# Side-chain substitutions in a minibinder against a Methanocella acetyltransferase

The target was a Methanocella acetyltransferase, possibly a single domain of it, from the group that includes ribosomal protein N-acetylases.

Target sequence: MEDYRIRTCHLELIAGSVMLMKADLQGRESLAAALGAEVGDGWPPGVWAEAREEFLSRLEGHPGLFGWLGWYWVLVEDKRTLIGIGGFTGAPFNGEAMIGYSVIGPYRRRGYGSEAVRALIDWAFAHHGVRRIVAETHAHNKASIRLLEKCGFEYAGKGFETGTERYVLKREKIG

Starting sequence of the 77-residue minibinder: SFADLFYNAKKLRPRFKKLAEKLRAKLGGEDEELFDFIEDLLNSDDEETLAKGQILTFRLLFVYVFFGKGKKLPFNQ

Structure prediction before any mutation:
Amino acid sequence: MEDYRIRTCHLELIAGSVMLMKADLQGRESLAAALGAEVGDGWPPGVWAEAREEFLSRLEGHPGLFGWLGWYWVLVEDKRTLIGIGGFTGAPFNGEAMIGYSVIGPYRRRGYGSEAVRALIDWAFAHHGVRRIVAETHAHNKASIRLLEKCGFEYAGKGFETGTERYVLKREKIG
Amino acid sequence: SFADLFYNAKKLRPRFKKLAEKLRAKLGGEDEELFDFIEDLLNSDDEETLAKGQILTFRLLFVYVFFGKGKKLPFNQ
Repeated sequence: MEDYRIRTCHLELIAGSVMLMKADLQGRESLAAALGAEVGDGWPPGVWAEAREEFLSRLEGHPGLFGWLGWYWVLVEDKRTLIGIGGFTGAPFNGEAMIGYSVIGPYRRRGYGSEAVRALIDWAFAHHGVRRIVAETHAHNKASIRLLEKCGFEYAGKGFETGTERYVLKREKIG
Repeated sequence: SFADLFYNAKKLRPRFKKLAEKLRAKLGGEDEELFDFIEDLLNSDDEETLAKGQILTFRLLFVYVFFGKGKKLPFNQ
């Protein structure tokens, strides 16, 4: 069984396997059973609903990408609750991995986003070939920019799409 | 390695061409030249070039999913 899990202070991040992503597509009850967590009416968040099939297809075609796509973010309190999705665009390329994330509305601005992103950063940098992590967000997405800055990312110029900005976090130097 | 992470690029070309066309419909506006560039990469006979086109296409989907809003680019005029 392929099963990457990362436990943080409040969260468990569960790497999207073929099984989990299929459960996501089948519906909230199926995903809840697969995660062992409550999945509320806000799931899937709008744009994730449009893209989940492409993420699944990419993993099915490239099993080595397991862990290098989306991770399901579970808040662990008295109950377990799915609160977000986030991860990478694929395995590292030229030492670079690109990160993204989305937190469900009721759970935003509570520190959970930065907690999850820091854990994913640590996970990615544990892989020998990763030298930097990047994100590209629209200049008007101030919440995402603040989260990236809180995690130590620095502005690095215009992003690839018109209106986007590139943010970079380099691996710490040894010494 | 980079090559080890990409399944047969030629087999996946039709799927990525469809994805790129879908993304162009949602995001094209000021980025039409970007999508023309992607189309050129996706039409290449060189597997490395084709794979770069596929990576770029998926990256655009990723930015749209996690940092974009709805059917329009989030930049406002």

The site combined a largely hydrophobic surface, formed by target helix residues V47, W48, A51 and F55 and strand residues including I85, F88, I99, G100 and Y101, with a more polar border. On the target, E50, E54, S57, R58 and H62 made up one part of that border, and the loop carrying F160, E161 and T162 another. The binder laid its third helix across the site, supported by its other helices and loops.

All structures and binding outcomes described here were computed, and none was measured. Each candidate was compared with the parent sequence, meaning the best design at that point.

## F67G

Replacing binder F67 with glycine left predicted affinity about the same. In the loop after the third helix, the phenylalanine had rested against target G100, Y101, E136, T137 and S144. Glycine instead made backbone hydrogen bonds to target T137 and H138, and the pose shifted, bringing binder V63 against target E161 while binder V65 left target A51. The new contacts may have offset the loss of the ring. The starting design remained the parent sequence.

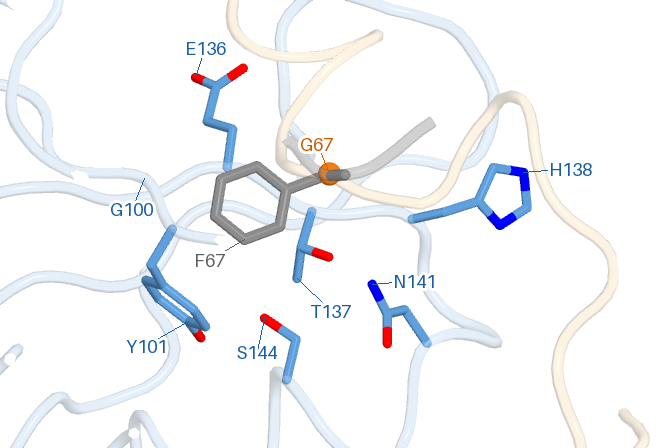
Binder mutation F67G, with the old side chain in gray, the new residue in orange and target residues including Y101, T137 and H138 in blue. These views use one predicted model apiece and draw its polar contacts as dashes; only those that persist from model to model count as bonds in the text.

## E30Q/F62L

The E30Q/F62L candidate came out behind in the prediction and was set aside. Binder E30 had touched target T162 from a loop, while binder F62, in the third helix, had covered target F55, G87, F88, T89, I99 and G100. The candidate could not be placed reliably on the target, so its contacts were unknown, and this comparison alone did not separate the lost charge from the lost ring.

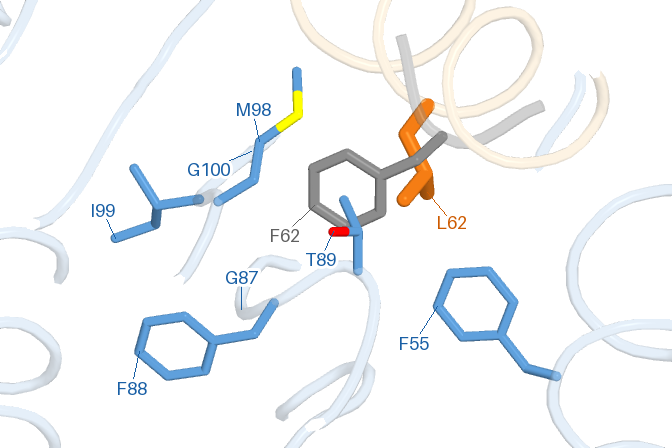
The F62L mutation of E30Q/F62L, with target residues including F55, F88 and I99.

## F62L

On its own, F62L was also predicted to destabilize the complex. Again no dependable binding geometry emerged, but this mutation was evidently enough to worsen the prediction without E30Q. Leucine is hydrophobic, yet smaller than phenylalanine and without a flat face. It probably covered the strand surface around target G87 and G100 less well, since glycines leave room for a ring to lie close to the backbone. Binder F62 was retained.

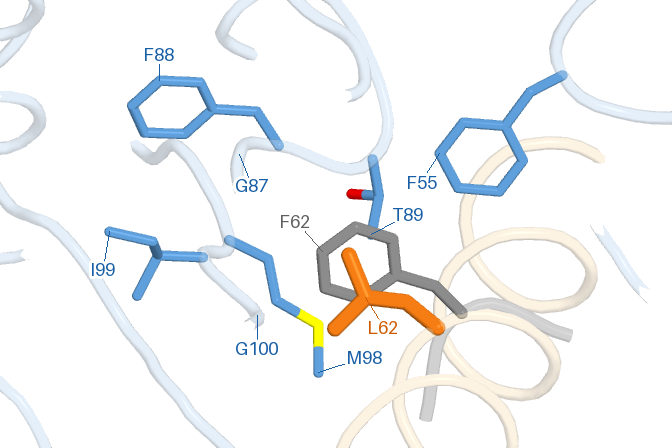
The single mutation F62L, with target residues including F55, G87, F88 and G100.

## V65W

Predicted affinity fell when binder V65, in the third helix, became tryptophan. Valine had fitted against target V47, W48 and A51. The model gave no trustworthy placement for the candidate, so the cause was uncertain, although an indole may simply have been too large for a space suited to valine. The mutation was not kept.

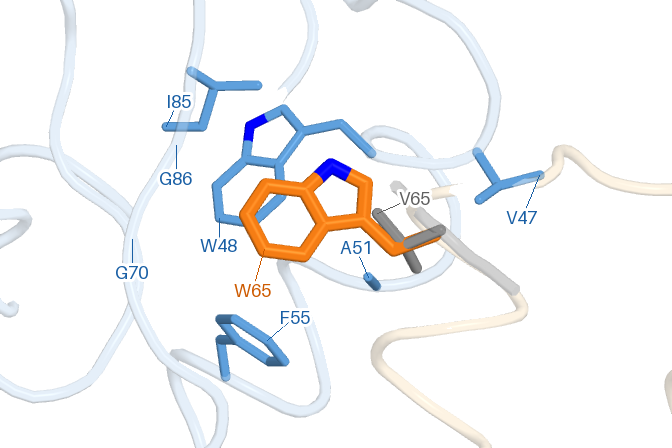
Binder V65W, with target residues including V47, W48 and A51.

## L73S

L73S was predicted to be tolerated, with no clear gain or loss. The binder's loop leucine had made no persistent contact with the target, and serine only grazed target R108 and N141. A new hydrogen bond from the backbone of binder N76 to target R108 brought no evident benefit, and the parent sequence stayed as it was.

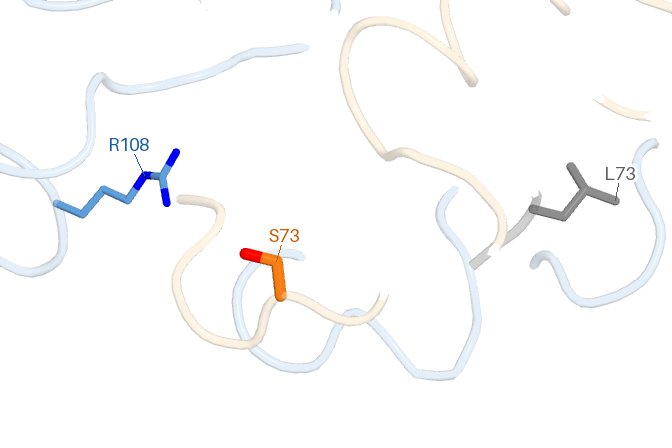
Binder L73S and target R108, with the old binder superimposed on the new pose.

## Y7P

With Y7P, in the binder's N-terminal loop, predicted affinity rose. Tyrosine had leaned on target H62 and hydrogen-bonded to it through the backbone, whereas proline kept only the packing. Elsewhere, binder F6 settled against target R58, and the backbones of binder G68 and F75 gained hydrogen bonds to target H138 and R108, respectively. Proline restricts backbone rotation and may have held the loop in a shape suited to this edge of the site. Y7P was carried forward.

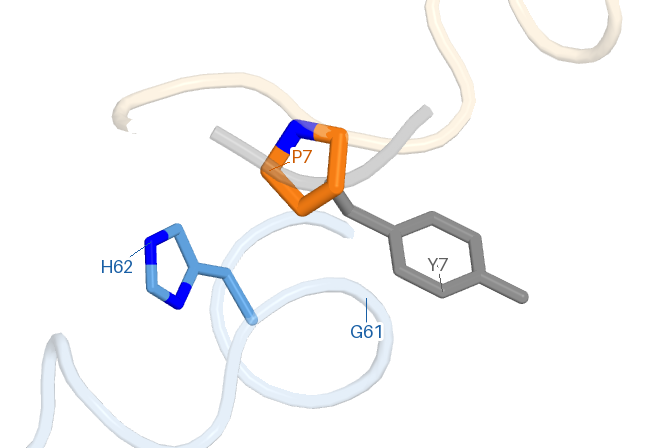
Binder Y7P beside target G61 and H62.

## L60I

Added to the Y7P parent sequence, L60I came out ahead in the prediction. Both leucine and isoleucine lay against target E161 from the third helix, so the contacts did not explain the gain. Branching nearer the backbone might have subtly improved the fit. Y7P/L60I became the parent sequence.

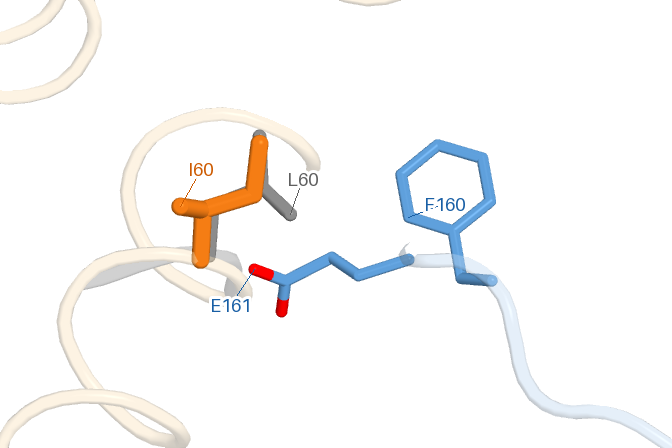
Binder L60I beside target F160 and E161.

## F2Y

The F2Y mutation made little difference to predicted affinity and was not adopted. Near the binder's N-terminus, either ring rested on target F93, suggesting that this aromatic contact could accommodate a hydroxyl. At the other end of the chain, binder F75 lost its packing against target P45 and S102 without apparent cost.

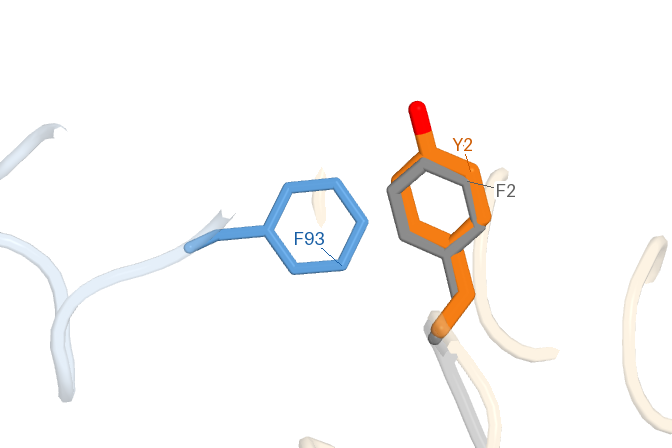
Binder F2Y beside target F93.

## R15Y

R15Y was predicted to be severely damaging. From the first helix, binder R15 had formed a salt bridge with target E54 and a hydrogen bond with target S57. Tyrosine still touched both but made neither polar interaction, which suggested that charge and hydrogen bonding mattered more here than bulk. Binder K22 took up a salt bridge with target E54, but binder R59 lost its own with target E136, and packing against target F160 and T162 also diminished. Arginine was kept.

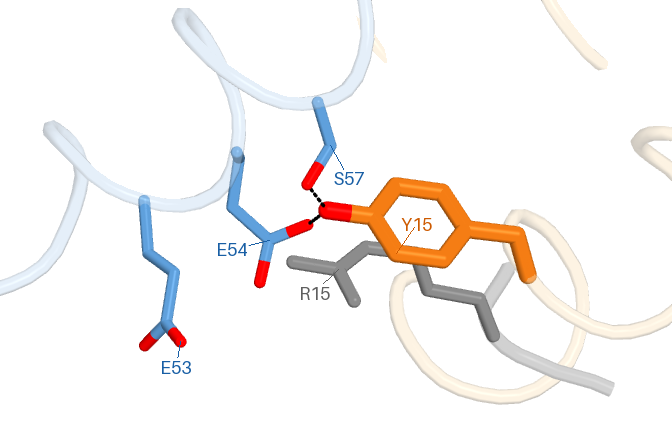
Binder R15Y with target E53, E54 and S57.

## L34W/F75D

Together, L34W and F75D lowered predicted affinity. In the second helix, tryptophan preserved leucine's contact with target F160 and added a hydrogen bond to its backbone, although binder L56 lost contact with that residue. In the parent sequence, binder loop residue F75 had lain against target P45, S102 and I104, with backbone hydrogen bonds to target S102 and V103. Aspartate engaged target R108 instead. Either crowding near target F160 or rearrangement of the binder's tail could have been responsible, and neither mutation was retained.

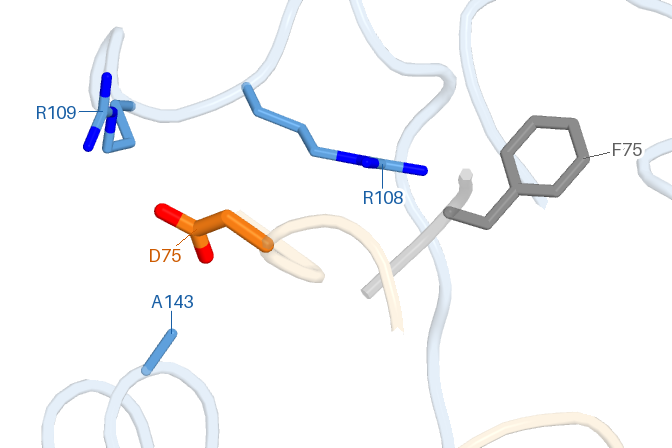
The F75D mutation with target R108, R109 and A143, the old binder superimposed on the new pose.

## E30T/L34Y

The E30T/L34Y candidate came out far behind in the prediction and was discarded. Binder E30 and L34 had met the same target loop, at T162 and F160 respectively, and the candidate's position was too uncertain to show what replaced those contacts. Both candidates with a large aromatic residue at binder position 34 had now fared poorly, hinting at a size limit, but each carried another mutation that could have been the cause.

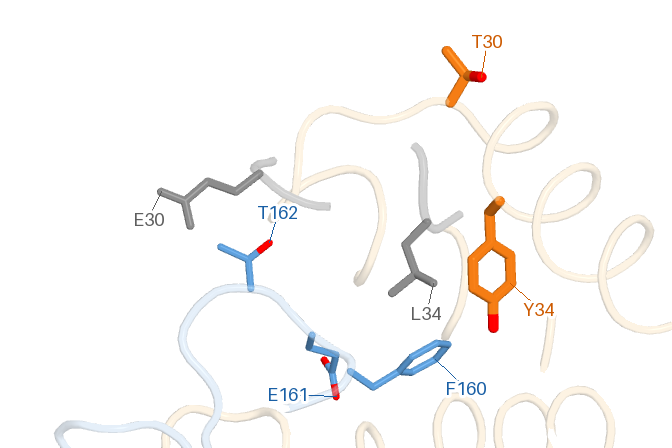
Binder E30T/L34Y with target F160, E161 and T162, the variant superimposed on the earlier design's pose.

## F67Q/Q77M

Predicted affinity fell steeply with F67Q/Q77M. Glutamine at binder position 67 stayed against target E136 and T137 and hydrogen-bonded to target S144, but gave up phenylalanine's contacts with target G100, Y101, A135 and N141. The binder's terminal residue only brushed the target as either glutamine or methionine. Because F67G had been tolerated, loss of the ring seemed an insufficient explanation. Confining a polar amide in its place may have been costly, though Q77M could not be excluded. The parent sequence was unchanged.

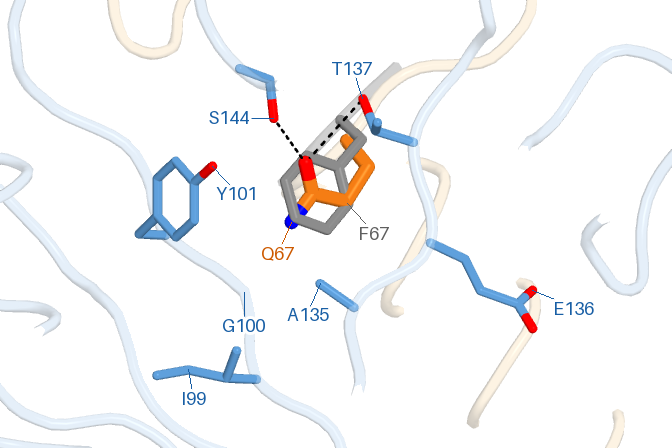
The F67Q mutation with target residues including Y101, E136, T137 and S144.

## I55F/F67G

The pair I55F/F67G was predicted to stabilize the complex. Binder position 55, in the third helix, had no lasting target contact before or after mutation. G67 again exchanged ring packing for backbone hydrogen bonds to target T137 and H138. The helix also gained interactions, with binder V63 meeting target E161, binder Y64 hydrogen-bonding to target E50, and binder F66 reaching target W48.

F67G alone had been neutral in the starting design, so the gain could have reflected an indirect effect of I55F, the Y7P/L60I background or their combination with glycine. Both mutations entered the parent sequence.

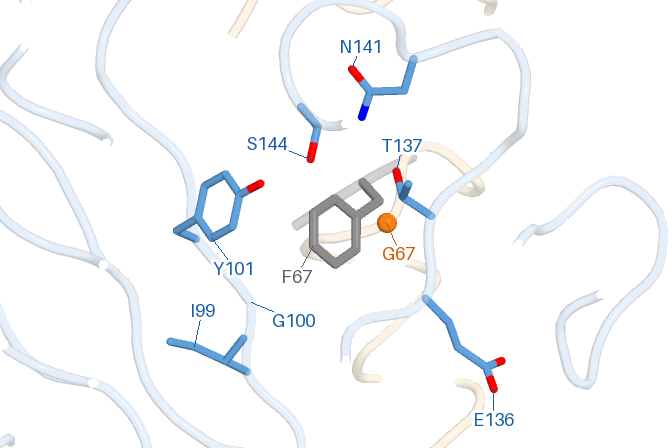
The F67G mutation of I55F/F67G, with target residues including Y101, E136 and T137.

## F58A/Q77I

F58A/Q77I was predicted to destabilize the complex greatly. From the third helix, binder F58 had spanned target E54, F55, R58, L69 and T89, whereas alanine scarcely reached target R58 and T89. Isoleucine at the binder's C-terminus lost the backbone hydrogen bond that Q77 had made to target R108. Removal of a broadly engaged ring was the likelier cause, although the mutations were not tested separately. Neither was carried forward.

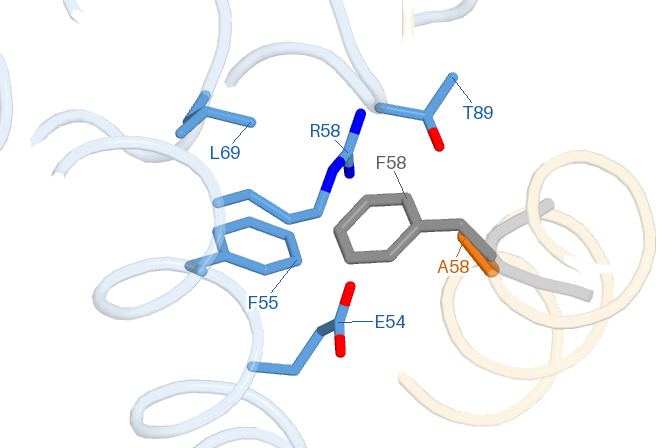
The F58A mutation with target E54, F55, R58, L69 and T89.

## F6Y/R15L

Combining F6Y with R15L brought a large fall in predicted affinity, and the pair was dropped. Binder Y6 kept the loop's packing against target R58 and added a hydrogen bond, while binder L5 lost its backbone bond to that arginine. Leucine at binder position 15 could form neither the salt bridge to target E54 nor the hydrogen bond to target S57. The parallel with R15Y pointed to these missing polar interactions, without ruling out a contribution from F6Y.

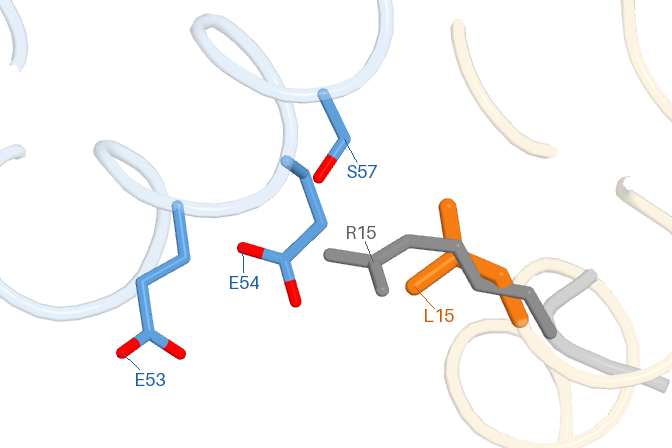
The R15L mutation with target E53, E54 and S57.

## L73S in the Y7P/I55F/L60I/F67G background

In this parent sequence, L73S again left predicted affinity essentially level. Neither leucine nor serine maintained contact with the target, consistent with a binder loop position that contributed little to the interface. Leucine stayed in place.

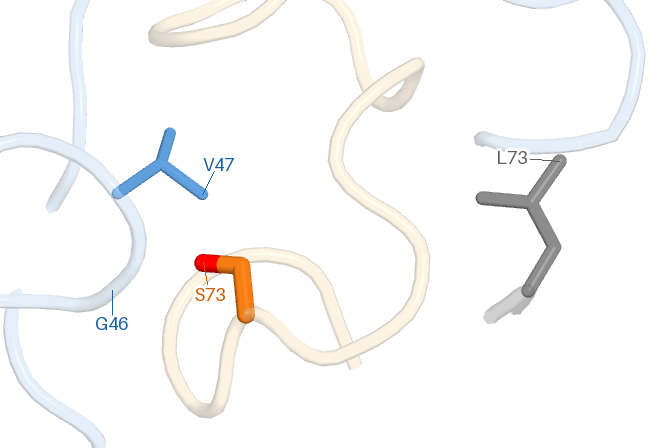
Binder L73S with target G46 and V47, the old binder superimposed on the new pose.

## F6W/N8T

The N-terminal loop mutations F6W/N8T were predicted to be damaging. Local contacts changed little: binder position 6 still lay against target R58, and position 8 still skimmed target G61. However, binder L5 lost its backbone hydrogen bond to target R58, and binder F58 and K69 parted from target E54 and T164, respectively, while binder L61 gained contact with target F55. The larger indole or the branched threonine may have altered how the binder sat. Both mutations were rejected.

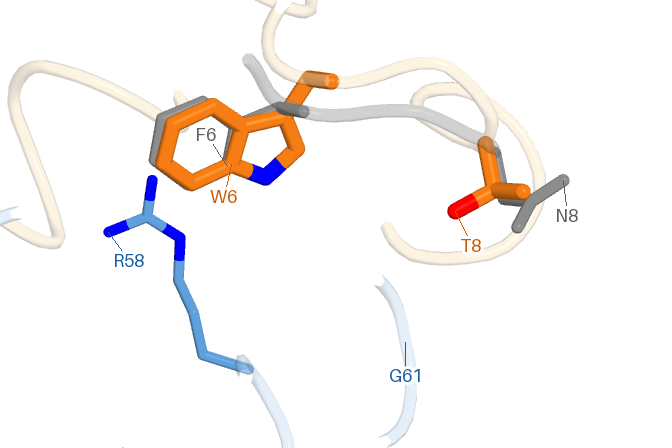
Binder F6W/N8T beside target R58 and G61.

## F75L

F75L came out about even with the parent sequence in the prediction. In this background, neither phenylalanine nor leucine at this binder loop position engaged the target consistently. Binder E30 gained a backbone hydrogen bond to target T162 and binder I60 reached target F160, but with no clear overall advantage the mutation was not adopted.

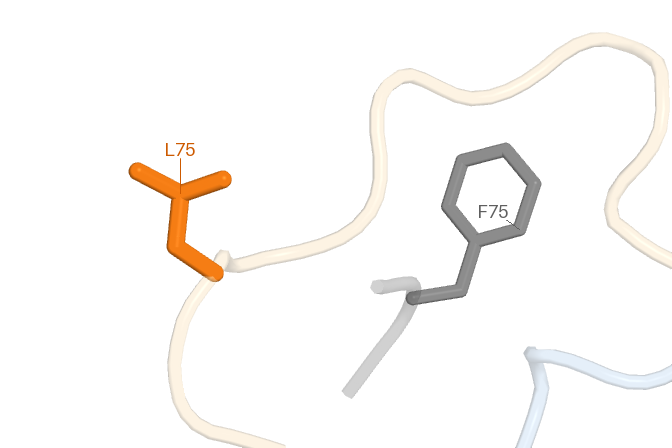
Binder F75L, with the old binder superimposed on the new pose and no target residue near enough to be drawn.

## The Y7P/I55F/L60I/F67G design

The best design overall carried Y7P/I55F/L60I/F67G. It came out far ahead of the starting design in the prediction, and its interface was modelled with confidence.

Final sequence: SFADLFPNAKKLRPRFKKLAEKLRAKLGGEDEELFDFIEDLLNSDDEETLAKGQFLTFRILFVYVFGGKGKKLPFNQ

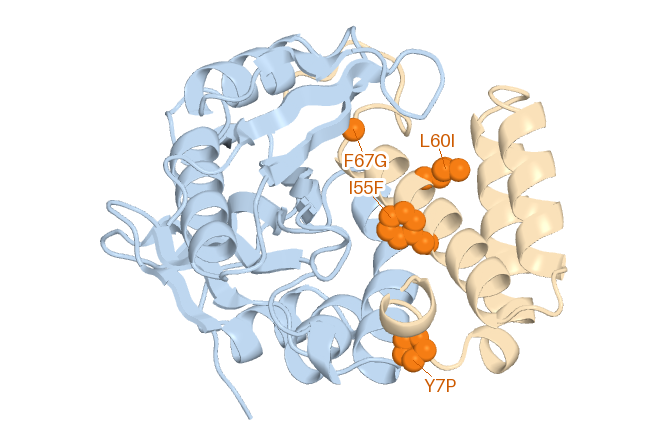
The whole final complex, with the target in pale blue, the binder in pale orange and side chains that differ from the start as orange spheres.

## What the predictions favored

The predictions favored a binder whose third helix presented aromatic rings to the target's helix and strand surface. Binder F58, F62 and F66 all met target F55. The evidence for phenylalanine was direct at position 62, came from a double mutation at 58, and rested on contacts alone at 66. Nearby, compact valine was preferred at binder position 65, against target V47 and W48, and isoleucine at position 60, against target E161.

At the border, the models favored arginine at binder position 15, paired with target E54 and S57, and proline at position 7 against target H62. Binder position 67 accommodated either a packed phenylalanine or a glycine bonded through its backbone to target T137 and H138, with glycine coming out ahead only alongside I55F in the Y7P/L60I background. Binder positions 2, 73 and 75 tolerated the single mutations tried.

The clearest changes to avoid in the binder were replacing R15 with an uncharged residue, reducing F62 to leucine and enlarging V65 to tryptophan. On the less certain evidence of paired mutations, the predictions also disfavored alanine at position 58, glutamine at 67, tryptophan at 6 and bulky aromatic residues in place of L34.